# Substitutions in a minibinder against a Bacillales cupin domain protein

The target was a cupin domain protein from Bacillales.

Target sequence: MSGIRRISKQKIDSVLQKNERQYLVGNLKTPQVLQHIHDENVEVGLSYYKQFTADKPHIHREVTEYQMILEGYSEILNLITNKVTKLNAGDFYIVEKETPYAQKSAANTKILFFKHPSVNDKKVIEASNELKEWLKTKI

Starting minibinder sequence: SRLREGRKRGNPNYISAEELFEVFAKSGALRTPQGRRRFLSLLEAQKHAIDEEKAEALALYRETVAQ

A model of the two together, with the target as the first chain:
């Protein structure tokens, strides 16, 4: 096996024009639009939001996620502390395991994410009315 | 490591009331009035969504069997 493997920017950009998310590294069983680099322990990928997007609130009980804002602007709300963290392009941040949160992103936001360990542990949290209003407010 | 048969993406799973409680309790959030209010509002949101789903299914069932 080669010790060096590349996924071109052109291939990545092409997929992200039609999909909000593409994994680059992982051990995904579901067929992927772009073939990813296989790894049993970590997942790495990109999210691209052409339009304002609010994700469903959720938690990972076992997974820690690191993110870097490559383009645009995002806000993350810690549901425990009720603190909003504003994230600009170039910012790097962590969502530690067992942290329930909500996140919304402005149009034209691109995020690099890294997850460890590679397990399927996402739990969705149904939003309260107050949280729904925050999620609907464009940034 | 040998258990890599699961999907990384798939249908969302919703947090259980027990899991929500465990998360808020372990974080110390339940020691403050603000944390308690947040927990209860989220718990109510989970209950409401489930109740709505059950009510809809029951109504459809009744319409179907009544012909």
């Amino acid at each position: 096996m080669s010790g060096i493997r590349r996924i071109s920017k052109q291939k990545i950009d092409s997929v992200l024009q039609k999909n909000e998310r593409q994994y680059l590294v992982g051990n995904l069983k579901t067929p992927q639009v772009l073939q990813h680099i296989h790894d049993e322990n970590v997942e790495v990928g990109l999210s691209y939001y052409k339009q304002f997007t609010a994700d469903k609130p959720h938690i990972h009980r076992e997974v820690t996620e690191y993110q870097m804002i490559l383009e645009g602007y995002s806000e993350i709300l810690n549901l425990i502390t009720n603190k909003v963290t504003k994230l600009n392009a170039g910012d790097f941040y962590i969502v530690e395991k067992e942290t329930p949160y909500a996140q919304k992103s402005a149009a034209n936001t691109k995020i690099l994410f890294f997850k460890h360990p590679s397990v399927n542990d996402k739990k969705v949290i149904e939003a309260s009315n107050e949280l729904k209003e925050w999620l609907k407010t464009k940034i | 490591s040998r258990l890599r048969e699961g999907r990384k993406r798939g249908n969302p799973n919703y947090i259980s009331a027990e899991e929500l409680f465990e998360v808020f309790a372990k974080s110390g959030a339940l020691r403050t009035p603000q944390g308690r209010r947040r927990f209860l509002s989220l718990l109510e949101a989970q209950k409401h969504a489930i109740d709505e789903e059950k009510a809809e299914a029951l109504a459809l069932y009744r319409e179907t069997v009544a012909q």

All structures and binding outcomes described here were computed, and none was measured.

## p.Val23Arg and p.Arg38Glu

When p.Val23Arg and p.Arg38Glu were introduced, the predicted complex was far weaker than with the starting design, which remained the baseline. In the binder's first helix, Val23 had packed against target Ile59, Arg61 and Pro100. In its second, Arg38 had hydrogen-bonded to target Asn82 and the Leu79 backbone. The mutant could not be placed reliably on the target. Repulsion between the new arginine and target Arg61 was plausible, but neither substitution was tested alone.

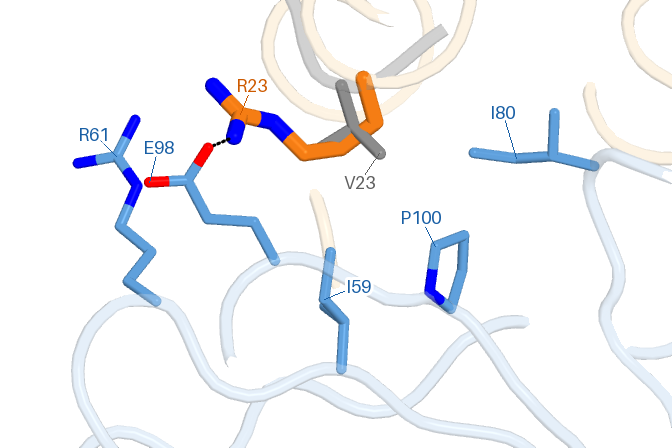
The p.Val23Arg site, with the old side chain in gray, the new one in orange, and target Ile59, Arg61, Ile80, Glu98 and Pro100 in blue. In every panel, a dashed line is a polar contact in that particular model; the discussion ignores those that don't recur across predictions.

## p.Arg4His and p.Ile15Asp

When p.Arg4His and p.Ile15Asp were modeled, the complex was greatly destabilized. Of these binder loop residues, Arg4 had only grazed the target, whereas Ile15 had packed against target Ile125 and shared a backbone hydrogen bond with Val124. Asp15 kept neither interaction, the binder shifted, and its Asn13 and Tyr14 also lost hold of target Val124. A charge in this hydrophobic site was the likelier cause, although the pairing left that unproven.

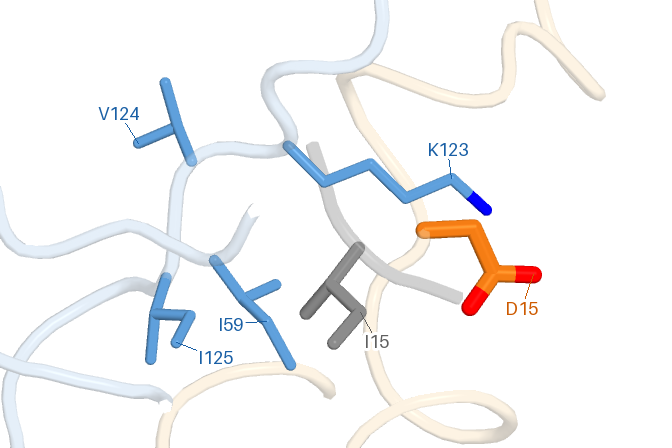
The p.Ile15Asp site with target Ile59, Lys123, Val124 and Ile125.

## p.Pro12Glu

Compared with the baseline, the p.Pro12Glu mutant was predicted to bind better. Pro12, in the binder's loop, had made no lasting contact, whereas Glu12 formed a salt bridge with target Lys56 and lay against both that lysine and Val124. The binder shifted, bringing its Arg38 against target Thr81 and Asn82, with a hydrogen bond to the Ile80 backbone. The new charge pair probably drove the gain, and this mutant became the baseline.

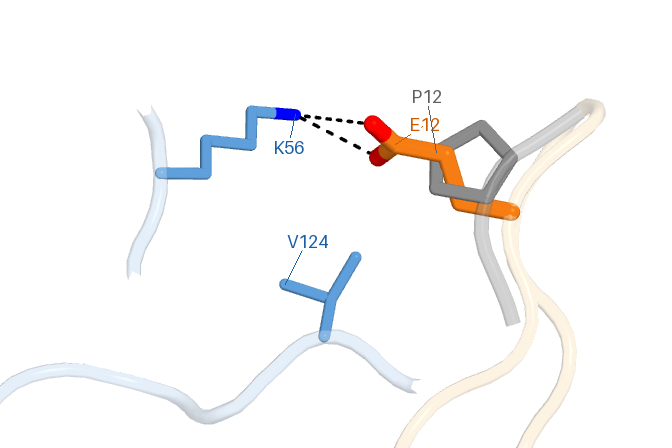
The p.Pro12Glu site with target Lys56 and Val124.

## p.Ile15Phe

The p.Ile15Phe mutant's predicted grip on the target was looser than before. Phe15 preserved the backbone bond to target Val124 and the packing against Ile125, and also reached target Ile59, Arg61 and Lys123. Touching more of the target thus brought no benefit, perhaps because a rigid ring fitted the space less comfortably than isoleucine. The baseline kept Ile15.

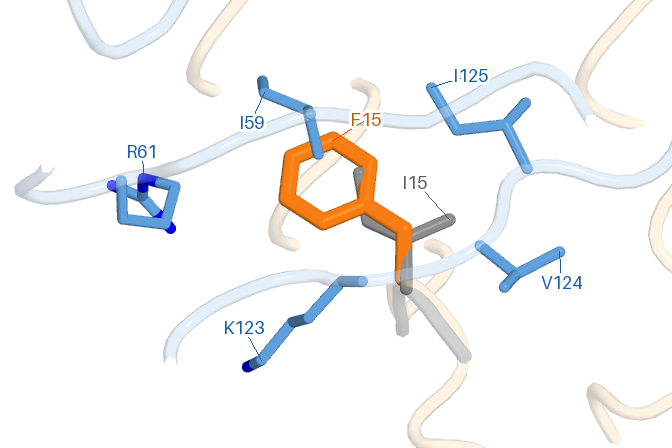
The p.Ile15Phe site with target Ile59, Arg61, Lys123, Val124 and Ile125.

## p.Asn13Asp and p.Tyr14Thr

Introducing p.Asn13Asp and p.Tyr14Thr made the predicted complex weaker. In the binder's loop, Asp13 behaved like the asparagine, resting against target Lys123 and bonding to Val124 through the backbone. Tyr14 had lain against target Val124 and Glu126, which the smaller threonine only brushed. This lost packing seemed the more likely cause, though the added charge could also have contributed. Neither substitution was kept.

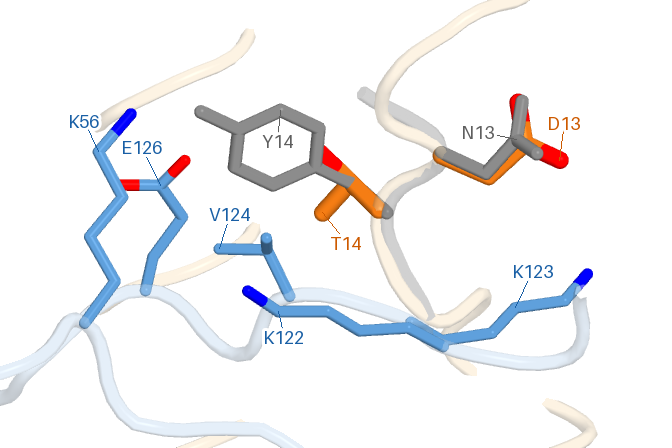
The p.Asn13Asp and p.Tyr14Thr sites with target Lys56, Lys122, Lys123, Val124 and Glu126.

## p.Gln46Tyr

When p.Gln46Tyr was modeled, the complex was strongly destabilized. Gln46, in the loop after the binder's second helix, had packed against target Glu126 and hydrogen-bonded to its backbone. Tyrosine kept the packing but lost the bond, and the contacts of binder Arg38 rearranged. The flexible glutamine amide apparently met the target backbone in a geometry that the tyrosine hydroxyl could not reproduce.

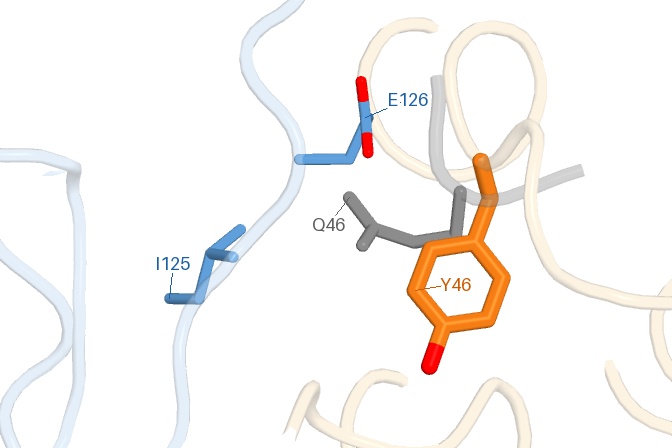
The p.Gln46Tyr site with target Ile125 and Glu126.

## p.Ile15Tyr

Set against the baseline, the p.Ile15Tyr mutant had far worse predicted binding. Tyr15 retained isoleucine's interactions with target Val124 and Ile125 and extended to target Ile59 and Lys123. However, binder Val23 lost its packing against target Ile59 and Arg61. The bulky ring may have gained its contacts by crowding the binder's first helix away from the same patch.

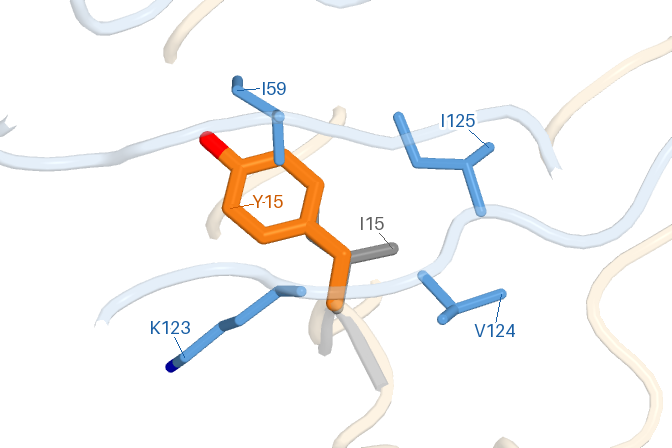
The p.Ile15Tyr site with target Ile59, Lys123, Val124 and Ile125.

## p.Glu19Pro

The p.Glu19Pro mutant's computed grip was about as tight as before. Glu19, in the binder's first helix, had formed a salt bridge with target Lys123, whereas proline only skimmed target Arg61. As the binder shifted, its Ile15 met target Lys123 and its Leu42 met target Ile125. This packing may have offset the lost salt bridge, but the substitution was not carried forward.

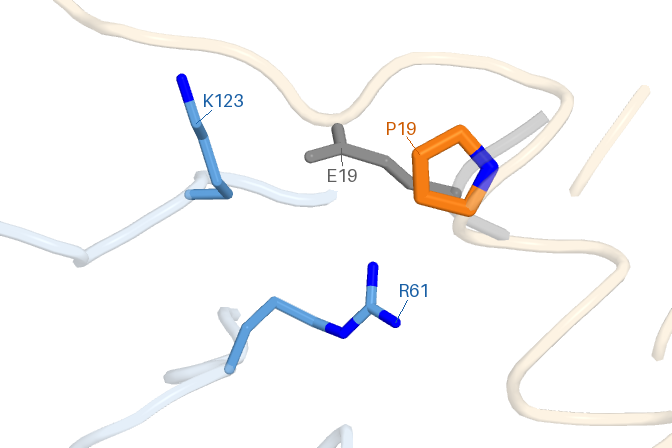
The p.Glu19Pro site with target Arg61 and Lys123.

## p.Tyr14Met

With p.Tyr14Met introduced, the modeled complex was weaker. Where the tyrosine in the binder's loop had rested on target Val124 and Glu126, methionine made only glancing contact with them and with Lys123. Hydrophobicity alone therefore seemed insufficient here, possibly because a slender, flexible chain settled poorly on the target surface.

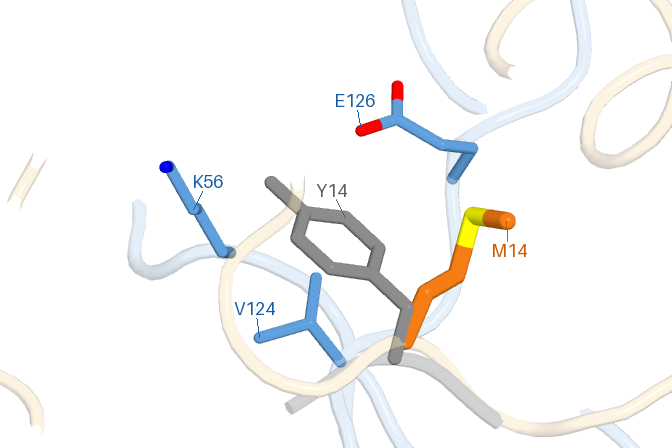
The p.Tyr14Met site with target Lys56, Val124 and Glu126.

## p.Glu12Asp

When p.Glu12Asp was modeled, the stability of the complex was essentially unaffected. Although shorter by a methylene group, aspartate still formed the salt bridge with target Lys56 and packed against target Val124. This suggested that negative charge mattered more than exact reach at this loop position. The baseline retained Glu12.

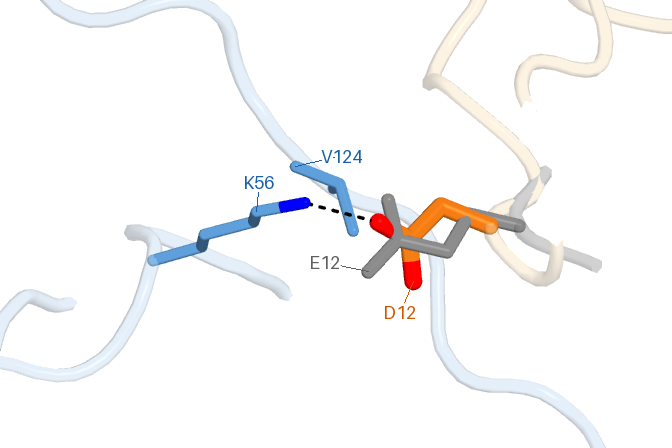
The p.Glu12Asp site with target Lys56 and Val124.

## p.Phe24Val

The p.Phe24Val mutant's predicted binding was judged far worse than the baseline's. From the binder's first helix, both phenylalanine and valine packed against target Ile80, although binder Leu42 lost contact with target Leu79 in the mutant. These contacts did not explain so large a decline. The ring may have filled space that supported the binder's helices, and valine also tends to favor helices less.

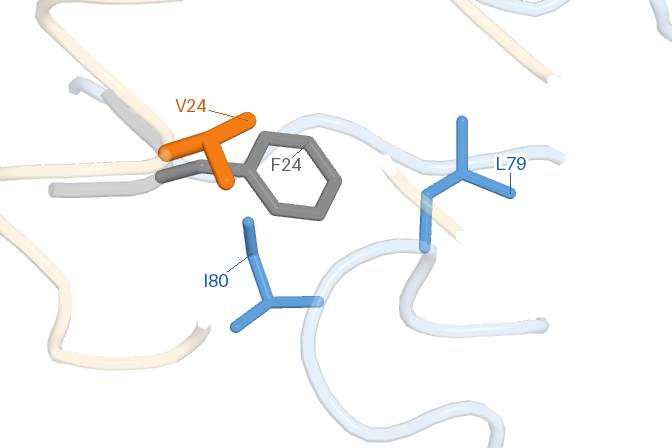
The p.Phe24Val site with target Leu79 and Ile80.

## p.Ile15His and p.Leu42Ala

With p.Ile15His and p.Leu42Ala, the binder's expected grip was far looser than before. Its Ile15 had engaged target Val124 and Ile125, while Leu42 in its second helix had rested against target Leu79. No dependable bound arrangement emerged for the mutant. Removing aliphatic bulk at both sites probably undermined the interface, but the individual effects could not be separated.

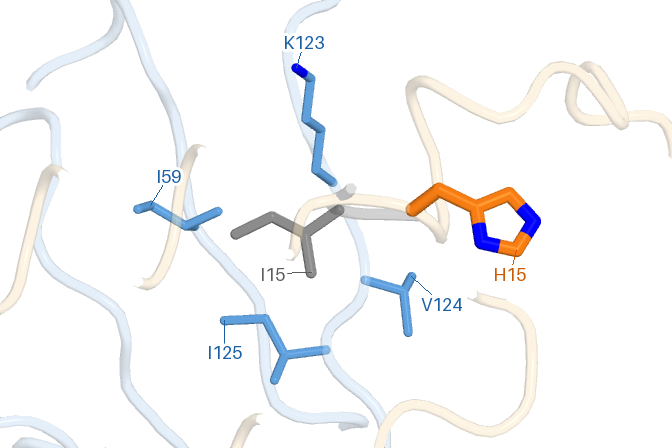
The p.Ile15His site with target Ile59, Lys123, Val124 and Ile125.

## p.Ile15Gln

When p.Ile15Gln was introduced, the predicted complex was weaker. Glutamine maintained the backbone bond to target Val124 and the contact with Ile125, adding target Ile59 and Lys123, while binder Leu42 parted from target Leu79. A polar amide was probably a poor partner for the target's isoleucines. Together with the earlier substitutions here, this pointed to a preference for a compact aliphatic side chain.

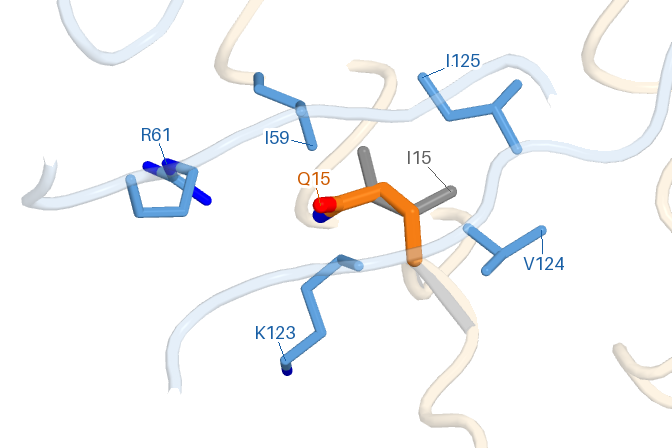
The p.Ile15Gln site with target Ile59, Arg61, Lys123, Val124 and Ile125.

## p.Tyr14Ile

Modeling p.Tyr14Ile left the complex about as stable as the baseline. Isoleucine gave up tyrosine's packing against target Glu126 but still sat against Val124, which threonine and methionine had merely brushed. Firm contact with that valine therefore appeared more important than aromaticity. Binder Leu42 again lost target Leu79, here without an evident net cost. Tyr14 stayed in the baseline.

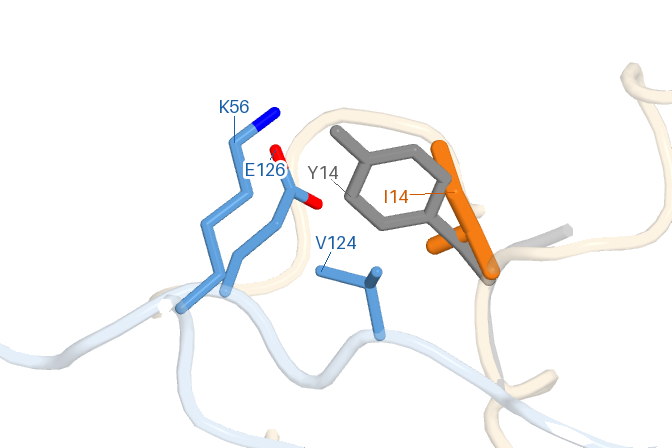
The p.Tyr14Ile site with target Lys56, Val124 and Glu126.

## p.Arg38Pro and p.Gln46Phe

Relative to the baseline, the mutant combining p.Arg38Pro and p.Gln46Phe was predicted to bind worse. Binder Arg38 and Gln46 had hydrogen-bonded to the backbones of target Ile80 and Glu126, respectively. Neither new side chain could form such a bond, and both scarcely reached the target. Proline may also have strained the second helix. The contacts did not reveal why this pair cost less than p.Gln46Tyr alone.

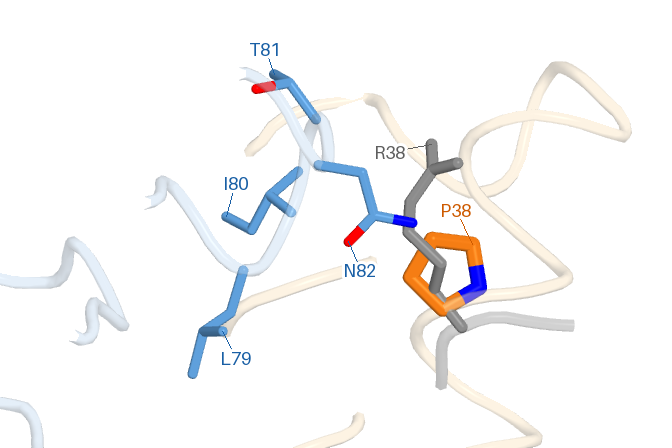
The p.Arg38Pro site with target Leu79, Ile80, Thr81 and Asn82.

## p.Arg36Gln and p.Ser41Thr

With p.Arg36Gln and p.Ser41Thr, the predicted grip was tighter than before, and this mutant became the baseline. Both positions lay in the binder's second helix. Residue 36 made no persistent target contact in either form, and Thr41, like serine, only grazed target Ser128. The binder shifted, however, and its Leu42 came to rest against target Ile125. The benefit was therefore probably indirect and could not be assigned to either substitution alone.

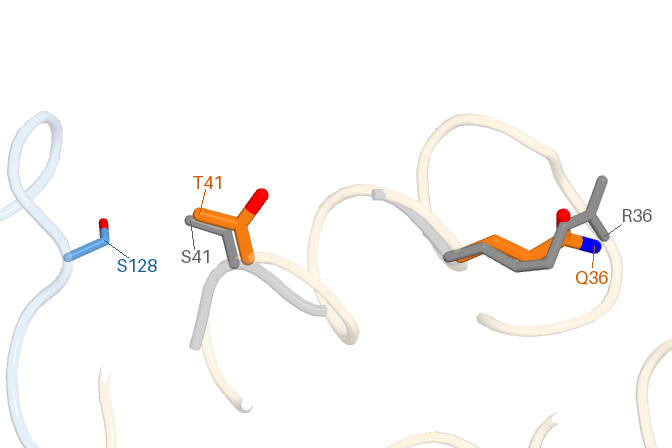
The p.Ser41Thr and p.Arg36Gln sites with target Ser128.

## The resulting design and the target's preferences

The best design carried p.Pro12Glu, p.Arg36Gln and p.Ser41Thr. Its interface was modeled with confidence, and it was predicted to bind far better than the starting design.

Final minibinder sequence: SRLREGRKRGNENYISAEELFEVFAKSGALRTPQGQRRFLTLLEAQKHAIDEEKAEALALYRETVAQ

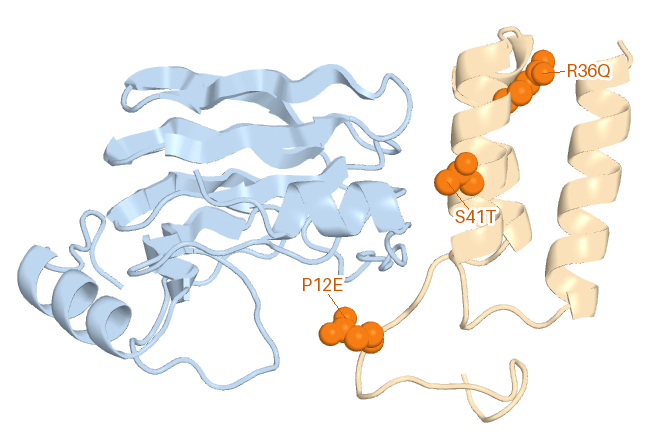
The whole final complex, with the target in pale blue, the binder in pale orange and the side chains that differ from the start as orange spheres.

The predictions favored a binder loop that paired with the backbone of target Val124 through Asn13 and Ile15. In that loop, they preferred an acidic residue at position 12 facing target Lys56, tyrosine or isoleucine at position 14 against target Val124, and isoleucine at position 15 against target Ile125.

Elsewhere, they favored binder Phe24 against target Ile80 and binder Gln46 bonded to the backbone of target Glu126. The binder's small hydrophobic Val23, hydrogen-bonding Arg38 and aliphatic Leu42 also appeared worth keeping, as did Gln36 with Thr41, although all were changed only in pairs. Binder Glu22 and Lys26 formed salt bridges with target Arg61 and Glu98, respectively, but were never varied, while binder Glu19 could give way to proline with little predicted effect.

The predictions disfavored aromatic or polar replacements at binder position 15, loosely fitting side chains at 14, valine at 24 and a ring in place of the amide at 46. Overall, they rewarded complementary charge, close hydrophobic fit and hydrogen bonds to the target's backbone more than added bulk.